Researcher: The target is a plasmid maintenance system antidote protein from Gammaproteobacteria. The site combines helices and loops near its N-terminus with a later helix and the loop leading into it.

The target sequence is MTYQQHQPPHVGALIYRTYIEPFEHVSANKIASALGVAPSTFNRLLNGKSDLSPEMAVKLSAVLGGSAESWLRLQESYDLWQARQQVNTQSLRRMKFDEPSMSQAATA

The starting antibody Fv is VH: EVQLVESGGGLVQPGGSLRLSCAASGYTFDYSTFHWVRQAPGKGLEWIGGIFIGLERKIFSPKFKGRFTISADTSKNTAYLQMNSLRAEDTAVYYCARYTWNGEGAYWGQGTLVTVSS VL: DIQMTQSPSSLSASVGDRVTITCRASSSISSSYYHWYQQKPGKAPKLLIYSASKNQSGVPSRFSGSRSGTDFTLTISSLQPEDFATYYCQQDKGGVTFGQGTKVEIK

Predicted complex (target, then binder):
């Protein structure tokens, strides 16, 4: 399957929409405190100024739920979409890797 | 493109239980939410609850909390609605809907009828 | 708990008419939480407008959405025969609430 349906959000935008904006008593600073990180570190993530690290994924899993793997997959989806917008593959060619026994055993 | 197929509807007596399934085919985003919505005959749309599959986050309408539960199996691209202690007023067409995180590309199945009657 | 008050509950119009449907939200939230759906008898709802004003792919340009404060408006600039349906607004901040629907009927 090679089709894309929609531009994925940056993980920070997803966190804001899912865990902050709907709740009157939740702030970025409250979550940063619960994560044990500086507010500036967390705000950079929320604003798309930094990417989700594995260390942060473990913390988000512990504090917000979901698995660290799921958090990293969300970051991967965003990164791949960005990369596909920037990388032209039309001039790239698939390398072929013959098995040694296919060609060379037949000639020996 | 994306297809959603609800199943598990049917006739059930008051007090009974049913489990509905919503199978997605094609491509499912990790940041998608699945929602259950019902529509009684001649009535409007009523939200039951939803699940953000990638983050395993569930939310429910207060009306249904306790009687209905939602789950998902991401390996099968399937969401489930478990309905318990069914009443006549639960008679409706039950839809599942899949949204991206911001509502774009929302797609609904054709629904499955649940009839609660003696 | 955000309530959506949709008006009118029904209207009659002729092909070619400009039609306006309004939803009022009980509190102000980001436009990204507001959506409009069309439903024809016996069919599932179909997304028309997401994030208050953005047309879903494949939705004709005669449909448009706008916002003024807590008032969200769906406009059909020139009603077509296939547009006779029931329309619902929806918000999805924290939970989901639908308006009660507006039935658009042929005059």
């Amino acid at each position: 399957m090679t089709y894309q349906q929609h531009q994925p959000p940056h993980v920070g935008a997803l966190i804001y929409r899912t865990y902050i904006e709907p709740f009157e008593h939740v702030s970025a600073n409250k979550i940063a405190s619960a994560l044990g990180v500086a507010p500036s570190t967390f705000n950079r993530l929320l604003n798309g100024k930094s990417d989700l690290s594995p260390e942060m994924a473990v913390k988000l899993s512990a504090v917000l739920g979901g698995s660290a793997e799921s958090w990293l997959r969300l970051q991967e989806s965003y990164d791949l979409w960005q990369a596909r917008q920037q990388v032209n593959t039309q001039s790239l060619r698939r390398m072929k890797f013959d098995e040694p026994s296919m060609s060379q055993a037949a000639t020996a | 493109e994306v297809q959603l197929v609800e199943s598990g509807g049917g006739l059930v007596q008051p007090g009974g239980s049913l489990r509905l399934s919503c199978a997605a085919s094609g491509y499912t985003f990790d940041y998608s939410t699945f929602h259950w919505v019902r529509q009684a005959p001649g009535k409007g749309l009523e939200w039951i609850g939803g699940i953000f599959i990638g983050l395993e986050r569930k939310i429910f309408s207060p009306k249904f909390k306790g009687r209905f539960t939602i789950s998902a199996d991401t390996s099968k691209n399937t969401a489930y609605l478990q309905m318990n202690s069914l009443r006549a007023e639960d008679t409706a067409v039950y839809y599942c809907a899949r949204y991206t995180w911001n509502g774009e590309g929302a797609y609904w199945g054709q629904g499955t009828l649940v009839t609660v009657s003696s | 708990d955000i309530q959506m008050t949709q008006s009118p509950s029904s209207l009659s119009a002729s092909v070619g008419d400009r039609v306006t449907i309004t939803c009022r939200a009980s509190s102000s939230i980001s436009s990204s939480y507001y959506h409009w759906y069309q439903q024809k008898p016996g069919k599932a709802p179909k997304l028309l407008i997401y994030s208050a004003s953005k047309n879903q792919s494949g939705v004709p340009s005669r449909f448009s959405g706008s916002r003024s404060g807590t008032d969200f408006t769906l406009t059909i600039s020139s009603l077509q025969p296939e547009d006779f349906a029931t329309y619902y607004c929806q918000q999805d901040k924290g939970g989901v609430t639908f308006g009660q629907g507006t039935k658009v009927e042929i005059k």

Modeller: Every structure and outcome here comes from computed models of the complex, not from measurement. Numbering is sequential along each chain. Antibody residues are marked heavy or light, and all others are the target's.

Researcher: What does tyrosine in place of heavy Phe52, in CDR-H2, do?

Modeller: It is computed to be neutral. Phenylalanine rests against Leu14, whereas tyrosine only grazes Thr18. Heavy Glu56 gains a hydrogen bond to Ser70 while heavy Tyr31 loses Leu74, so gains may offset losses. The starting design remains the baseline.

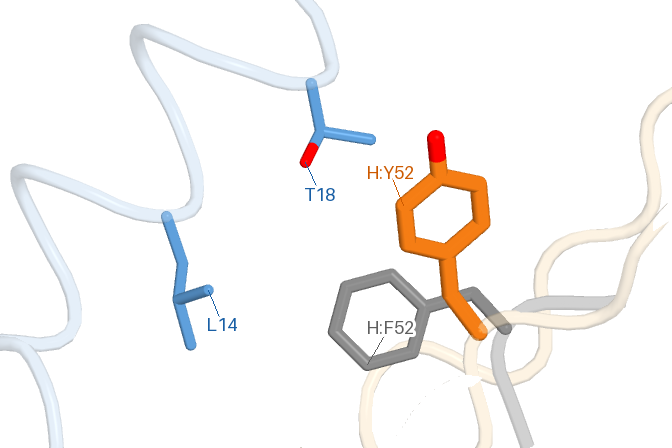
Tyrosine in place of heavy Phe52 near Leu14 and Thr18, with the old side chain gray, the new orange and target residues blue. Dashes in these pictures mark polar contacts in a single prediction; a bond that most other predictions lack is treated as absent in the text.

Researcher: And glutamate in place of light Asp92, in CDR-L3?

Modeller: The prediction is essentially unchanged. Either acid forms a salt bridge with Arg17, suggesting that this pairing tolerates extra length.

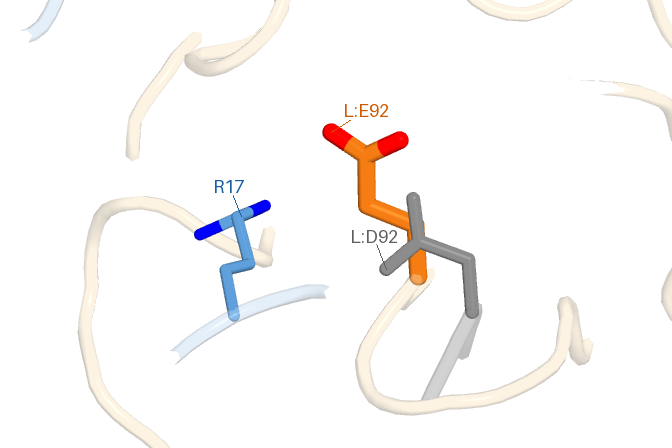
Glutamate in place of light Asp92, with target Arg17.

Researcher: What about threonine in place of heavy Phe29, in CDR-H1?

Modeller: This too comes out neutral. The ring lies against Gln5 and His6, and threonine keeps neither contact, so they appear dispensable.

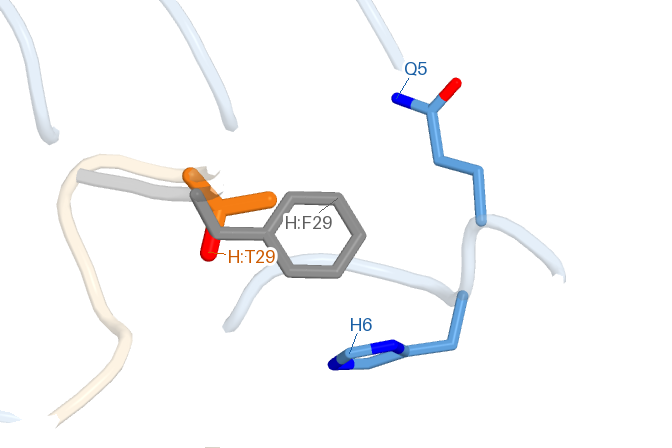
Threonine in place of heavy Phe29, with target Gln5 and His6.

Researcher: Alanine in place of light Gly94, in CDR-L3?

Modeller: The design is level with the baseline. Glycine's faint touch on Pro22 disappears. Neighboring contacts with Glu21 and Phe23 also go, perhaps balanced by CDR-H2 gains at Thr18 and Ser70.

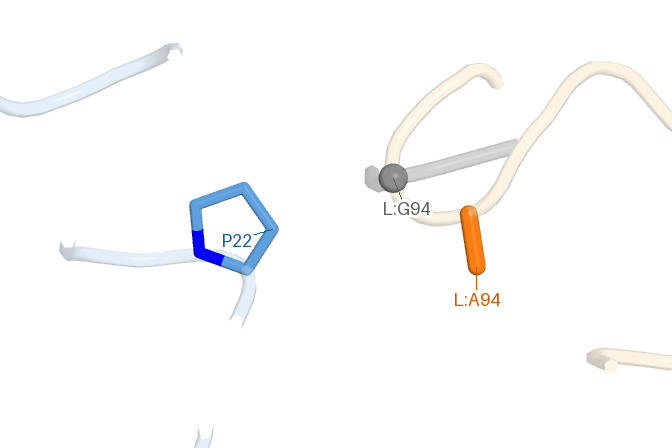
Alanine in place of light Gly94, with target Pro22.

Researcher: Suppose we combine threonine in place of heavy Phe29, methionine in place of heavy Tyr31 and threonine in place of heavy Arg98.

Modeller: That is computed to be strongly unfavorable, with no reliable placement on the target. In the baseline, heavy Tyr31 of CDR-H1 lies against Pro8, Pro9 and Leu74, while heavy Arg98 of CDR-H3 makes no lasting contact. The heavy Phe29 mutation is neutral alone, which casts suspicion on the other two without separating them.

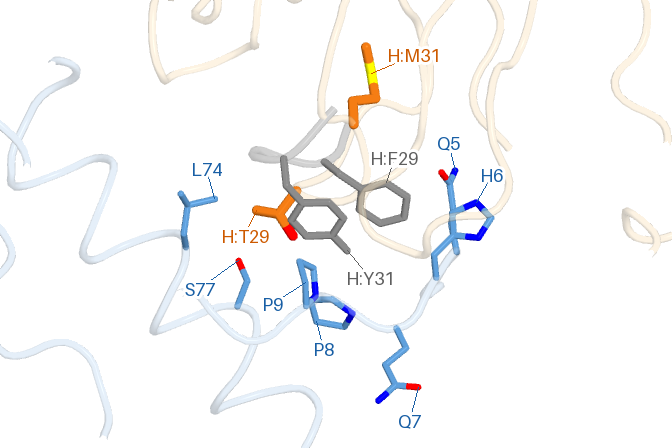
Methionine in place of heavy Tyr31 and threonine in place of heavy Phe29, overlaid on the earlier pose near target Gln5, His6, Pro8, Pro9 and Leu74.

Researcher: How does serine in place of heavy Arg57, in CDR-H2, fare?

Modeller: The computed effect is unfavorable. Arginine lies along Tyr19 and Phe23, an aromatic surface serine may be too short to cover, though the new pose is uncertain.

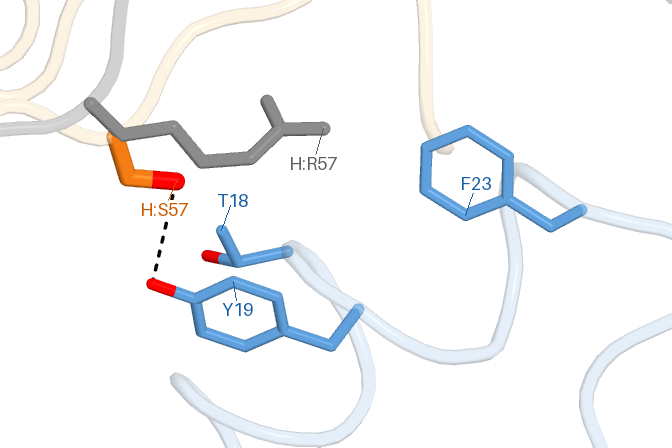
Serine in place of heavy Arg57, with target Thr18, Tyr19 and Phe23.

Researcher: And glycine in place of heavy Arg98?

Modeller: It is computed to be unfavorable, and the complex becomes poorly defined. Target contacts don't explain this, since the arginine has no persistent ones. It may support the shape of CDR-H3.

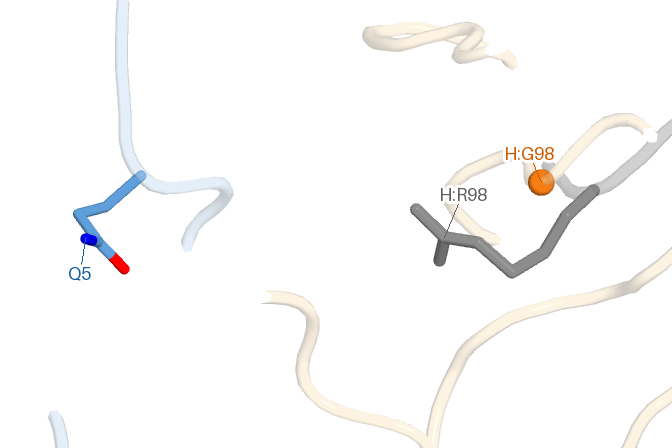
Glycine in place of heavy Arg98, with target Gln5.

Researcher: What of arginine in place of heavy Tyr31, lysine in place of heavy Phe52 and phenylalanine in place of heavy Leu55?

Modeller: Together they are computed to be highly unfavorable, leaving no trustworthy pose. The original residues cover a largely nonpolar surface including Pro9, Leu14, Trp71 and Leu74. Positive charges plausibly suit it poorly, but no single mutation can be blamed.

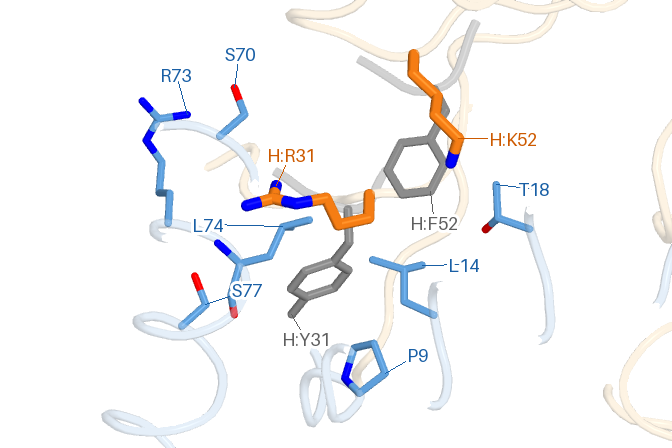
Arginine in place of heavy Tyr31 and lysine in place of heavy Phe52, overlaid on the earlier pose near target Pro9, Leu14 and Leu74.

Researcher: Take tyrosine in place of heavy Leu55, in CDR-H2, by itself.

Modeller: The prediction is unfavorable. Leucine nestles among Tyr19, Trp71 and Leu74, where a rigid ring may be too bulky. The new contacts can't be read with confidence.

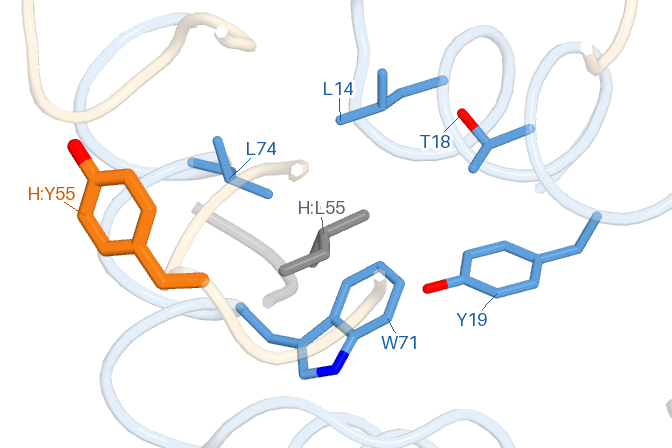
Tyrosine in place of heavy Leu55, overlaid on the earlier pose near target Tyr19, Trp71 and Leu74.

Researcher: How about valine in place of heavy Gly26, phenylalanine in place of heavy Tyr31 and valine in place of heavy Leu55?

Modeller: This design is computed to be unfavorable, and its docking is uncertain. Heavy Gly26 has no stable target contact, but valine could strain CDR-H1. The other mutations trim a hydroxyl and a carbon from contacting side chains. Any of these could matter.

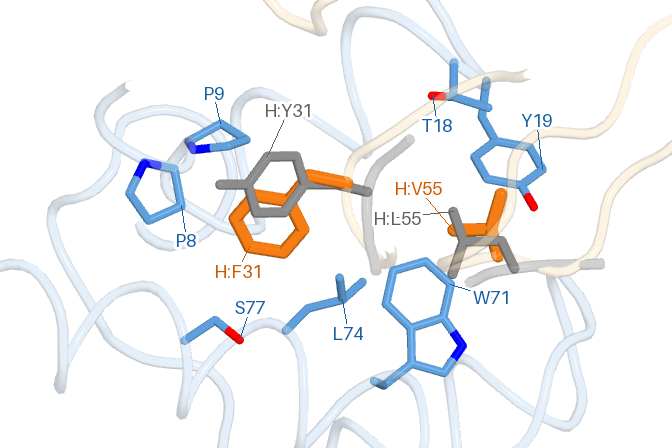
Phenylalanine in place of heavy Tyr31 and valine in place of heavy Leu55, with target Pro8, Pro9, Tyr19, Trp71 and Leu74.

Researcher: Aspartate in place of light Gly94?

Modeller: It makes no appreciable computed difference. Like alanine, it gives up the glancing Pro22 contact. Contacts with Glu21 and Phe23 fade as heavy Glu56 reaches Gly66 and Ser67. The baseline is still the starting design.

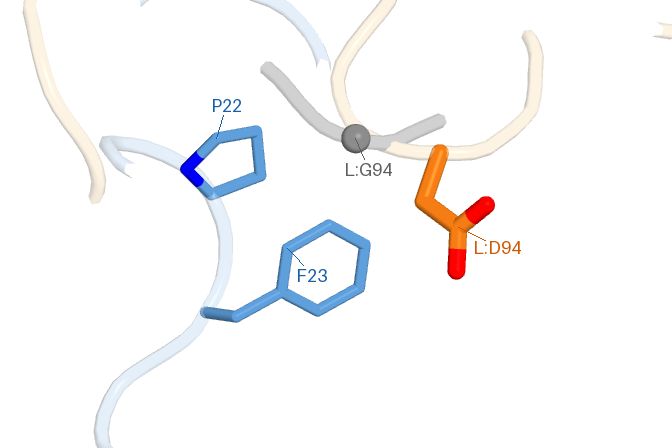
Aspartate in place of light Gly94, with target Pro22 and Phe23.

Researcher: What happens with leucine in place of heavy Asp30, in CDR-H1?

Modeller: That is computed to be favorable and becomes the baseline. Aspartate forms a salt bridge with Arg73. Leucine forfeits the bridge but lies against both Arg73 and Leu74, so nonpolar contact seems worth more here than charge pairing. Elsewhere, heavy Leu55 trades Tyr19 for Thr18, and heavy Glu56 hydrogen-bonds to the Ser67 backbone.

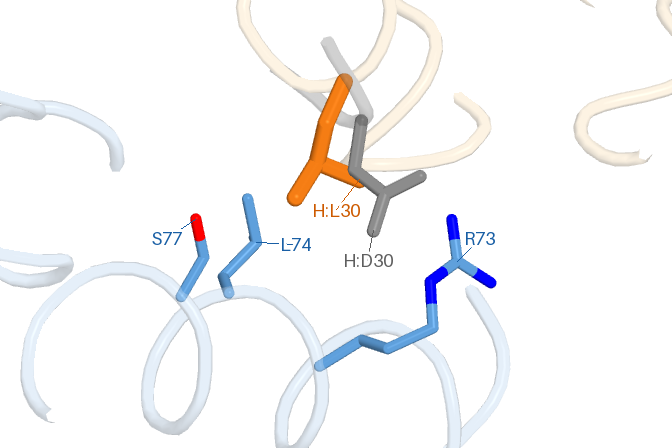
Leucine in place of heavy Asp30, with target Arg73, Leu74 and Ser77.

Researcher: And serine in place of heavy Thr100, aspartate in place of heavy Asn102 and arginine in place of light Tyr33?

Modeller: The combination is computed to be favorable, and all three carry forward. In CDR-L1, light Tyr33 hydrogen-bonds to Glu21. Arginine makes that a salt bridge and also bonds to the Arg17 backbone, despite the nearby like charge. In CDR-H3, heavy Asp102 turns a marginal Arg17 contact into a backbone hydrogen bond, while heavy position 100 has no steady contact before or after. The credit can't be divided.

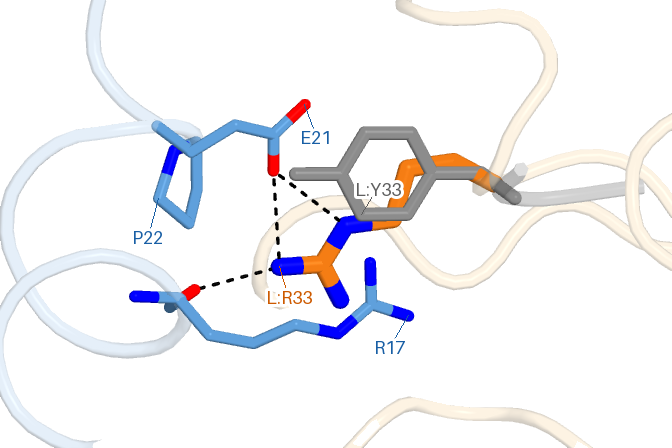
Arginine in place of light Tyr33, with target Arg17, Glu21 and Pro22.

Researcher: Aspartate in place of light Lys93, in CDR-L3?

Modeller: Against the new baseline, it is computed to be unfavorable. Both residues touch Pro22, so the contacts offer no explanation. Repulsion from nearby Glu21 and Glu24 is one possibility.

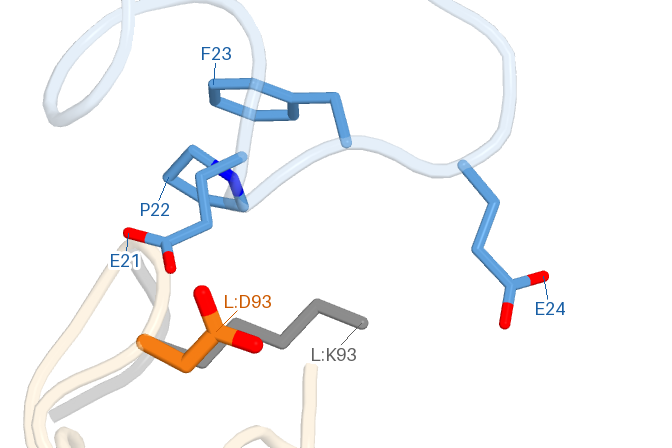
Aspartate in place of light Lys93, with target Glu21, Pro22, Phe23 and Glu24.

Researcher: What does valine in place of heavy Leu55 do alone?

Modeller: Its computed effect is unfavorable. Leucine meets Thr18, Trp71 and Leu74, whereas valine meets Tyr19 and Trp71. Heavy Phe52 also shifts from Leu14 to Thr18, and heavy Glu56 loses its Ser70 hydrogen bond. With tyrosine also unfavorable, leucine's size and shape seem to matter.

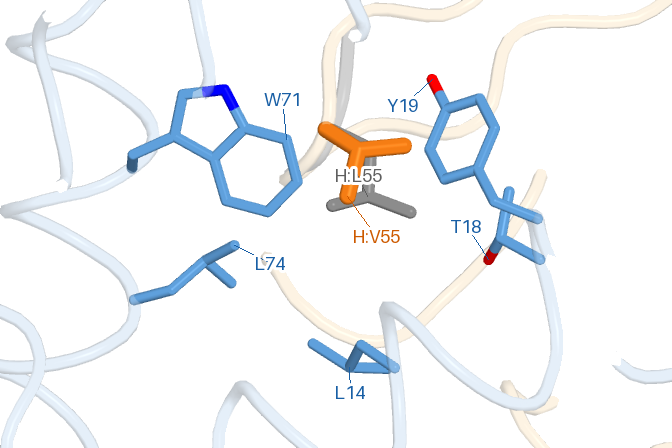
Valine in place of heavy Leu55, with target Thr18, Tyr19, Trp71 and Leu74.

Researcher: And glutamate in place of heavy Leu30?

Modeller: That is computed to be strongly unfavorable. Glutamate hydrogen-bonds to Ser77 but abandons Arg73 and Leu74, and heavy Glu56 loses bonds to Ser67 and Ser70. Both acids trail leucine, supporting a nonpolar preference here.

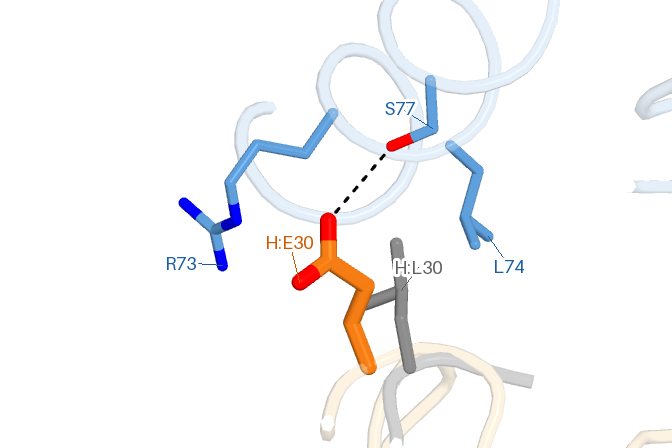
Glutamate in place of heavy Leu30, with target Arg73, Leu74 and Ser77.

Researcher: How does leucine in place of heavy Tyr31 compare?

Modeller: The prediction is unfavorable. Leucine retains contact with Pro8, Pro9 and Leu74, but loses Leu14 and tyrosine's hydrogen bonds to Ser77 and the Leu74 backbone. Nonpolar bulk apparently does only part of the job.

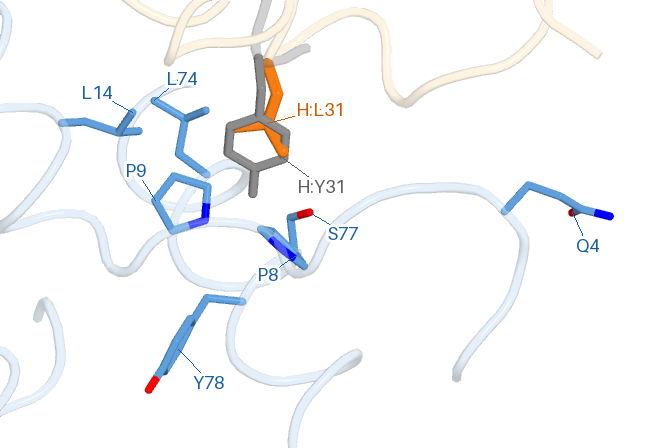
Leucine in place of heavy Tyr31, with target Pro8, Pro9, Leu14, Leu74 and Ser77.

Researcher: What about aspartate in place of heavy Gly105, in CDR-H3?

Modeller: It is computed to be favorable and is kept. Neither residue holds a target contact. Heavy Gly54 gains a backbone hydrogen bond to Ser70, but in another loop, so the cause is unclear and probably indirect.

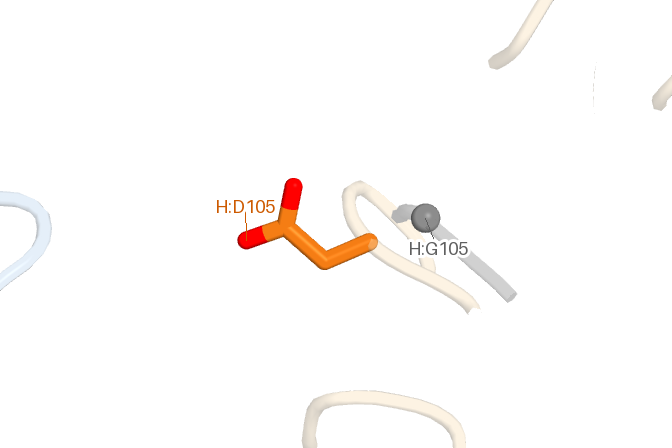
Aspartate in place of heavy Gly105, with no target residue close enough to draw.

Researcher: Which design is best overall?

Modeller: That last one, computed to be far more favorable than the start, with a confidently predicted interface. It carries heavy Leu30, heavy Ser100, heavy Asp102, heavy Asp105 and light Arg33.

Its sequence is VH: EVQLVESGGGLVQPGGSLRLSCAASGYTFLYSTFHWVRQAPGKGLEWIGGIFIGLERKIFSPKFKGRFTISADTSKNTAYLQMNSLRAEDTAVYYCARYSWDGEDAYWGQGTLVTVSS VL: DIQMTQSPSSLSASVGDRVTITCRASSSISSSRYHWYQQKPGKAPKLLIYSASKNQSGVPSRFSGSRSGTDFTLTISSLQPEDFATYYCQQDKGGVTFGQGTKVEIK

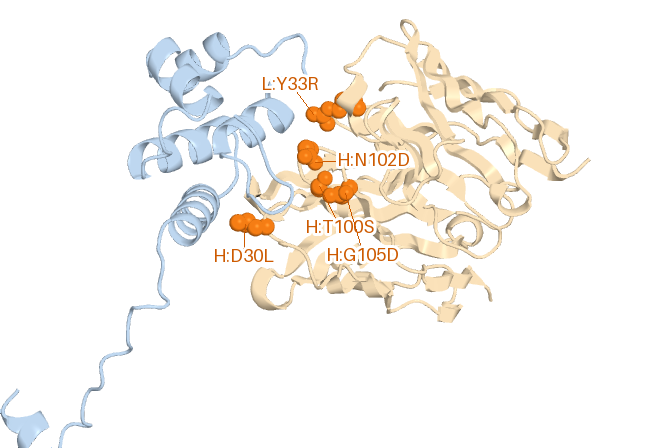
The final complex, with the target pale blue, the binder pale orange and side chains that differ from the start as orange spheres.

Researcher: So what does this target want from a binder?

Modeller: The predictions favor a closely fitted nonpolar center: heavy Leu30 against Arg73 and Leu74, heavy Leu55 against Trp71, and heavy Tyr31, which combines contact at Pro8 and Pro9 with hydrogen bonds to Leu74 and Ser77. Heavy position 52 accepts phenylalanine or tyrosine. Heavy Trp101 spans Pro9, Ala13, Leu14 and Arg17, though no mutation tests it.

Around that center they favor polar partners: heavy Glu56 at Ser67 and Ser70, a long heavy Arg57 along Tyr19, and the combination that sets light Arg33 by Glu21 and heavy Asp102 by Arg17. Aspartate at heavy 105 is favored without direct contact, while heavy 29, light 92 and light 94 tolerate the mutations tried.

They argue against acids at heavy 30, aspartate at light 93, resizing heavy Leu55, shortening heavy Arg57 and giving up tyrosine at heavy 31. They also favor keeping heavy Arg98, even though it makes no steady contact with the target.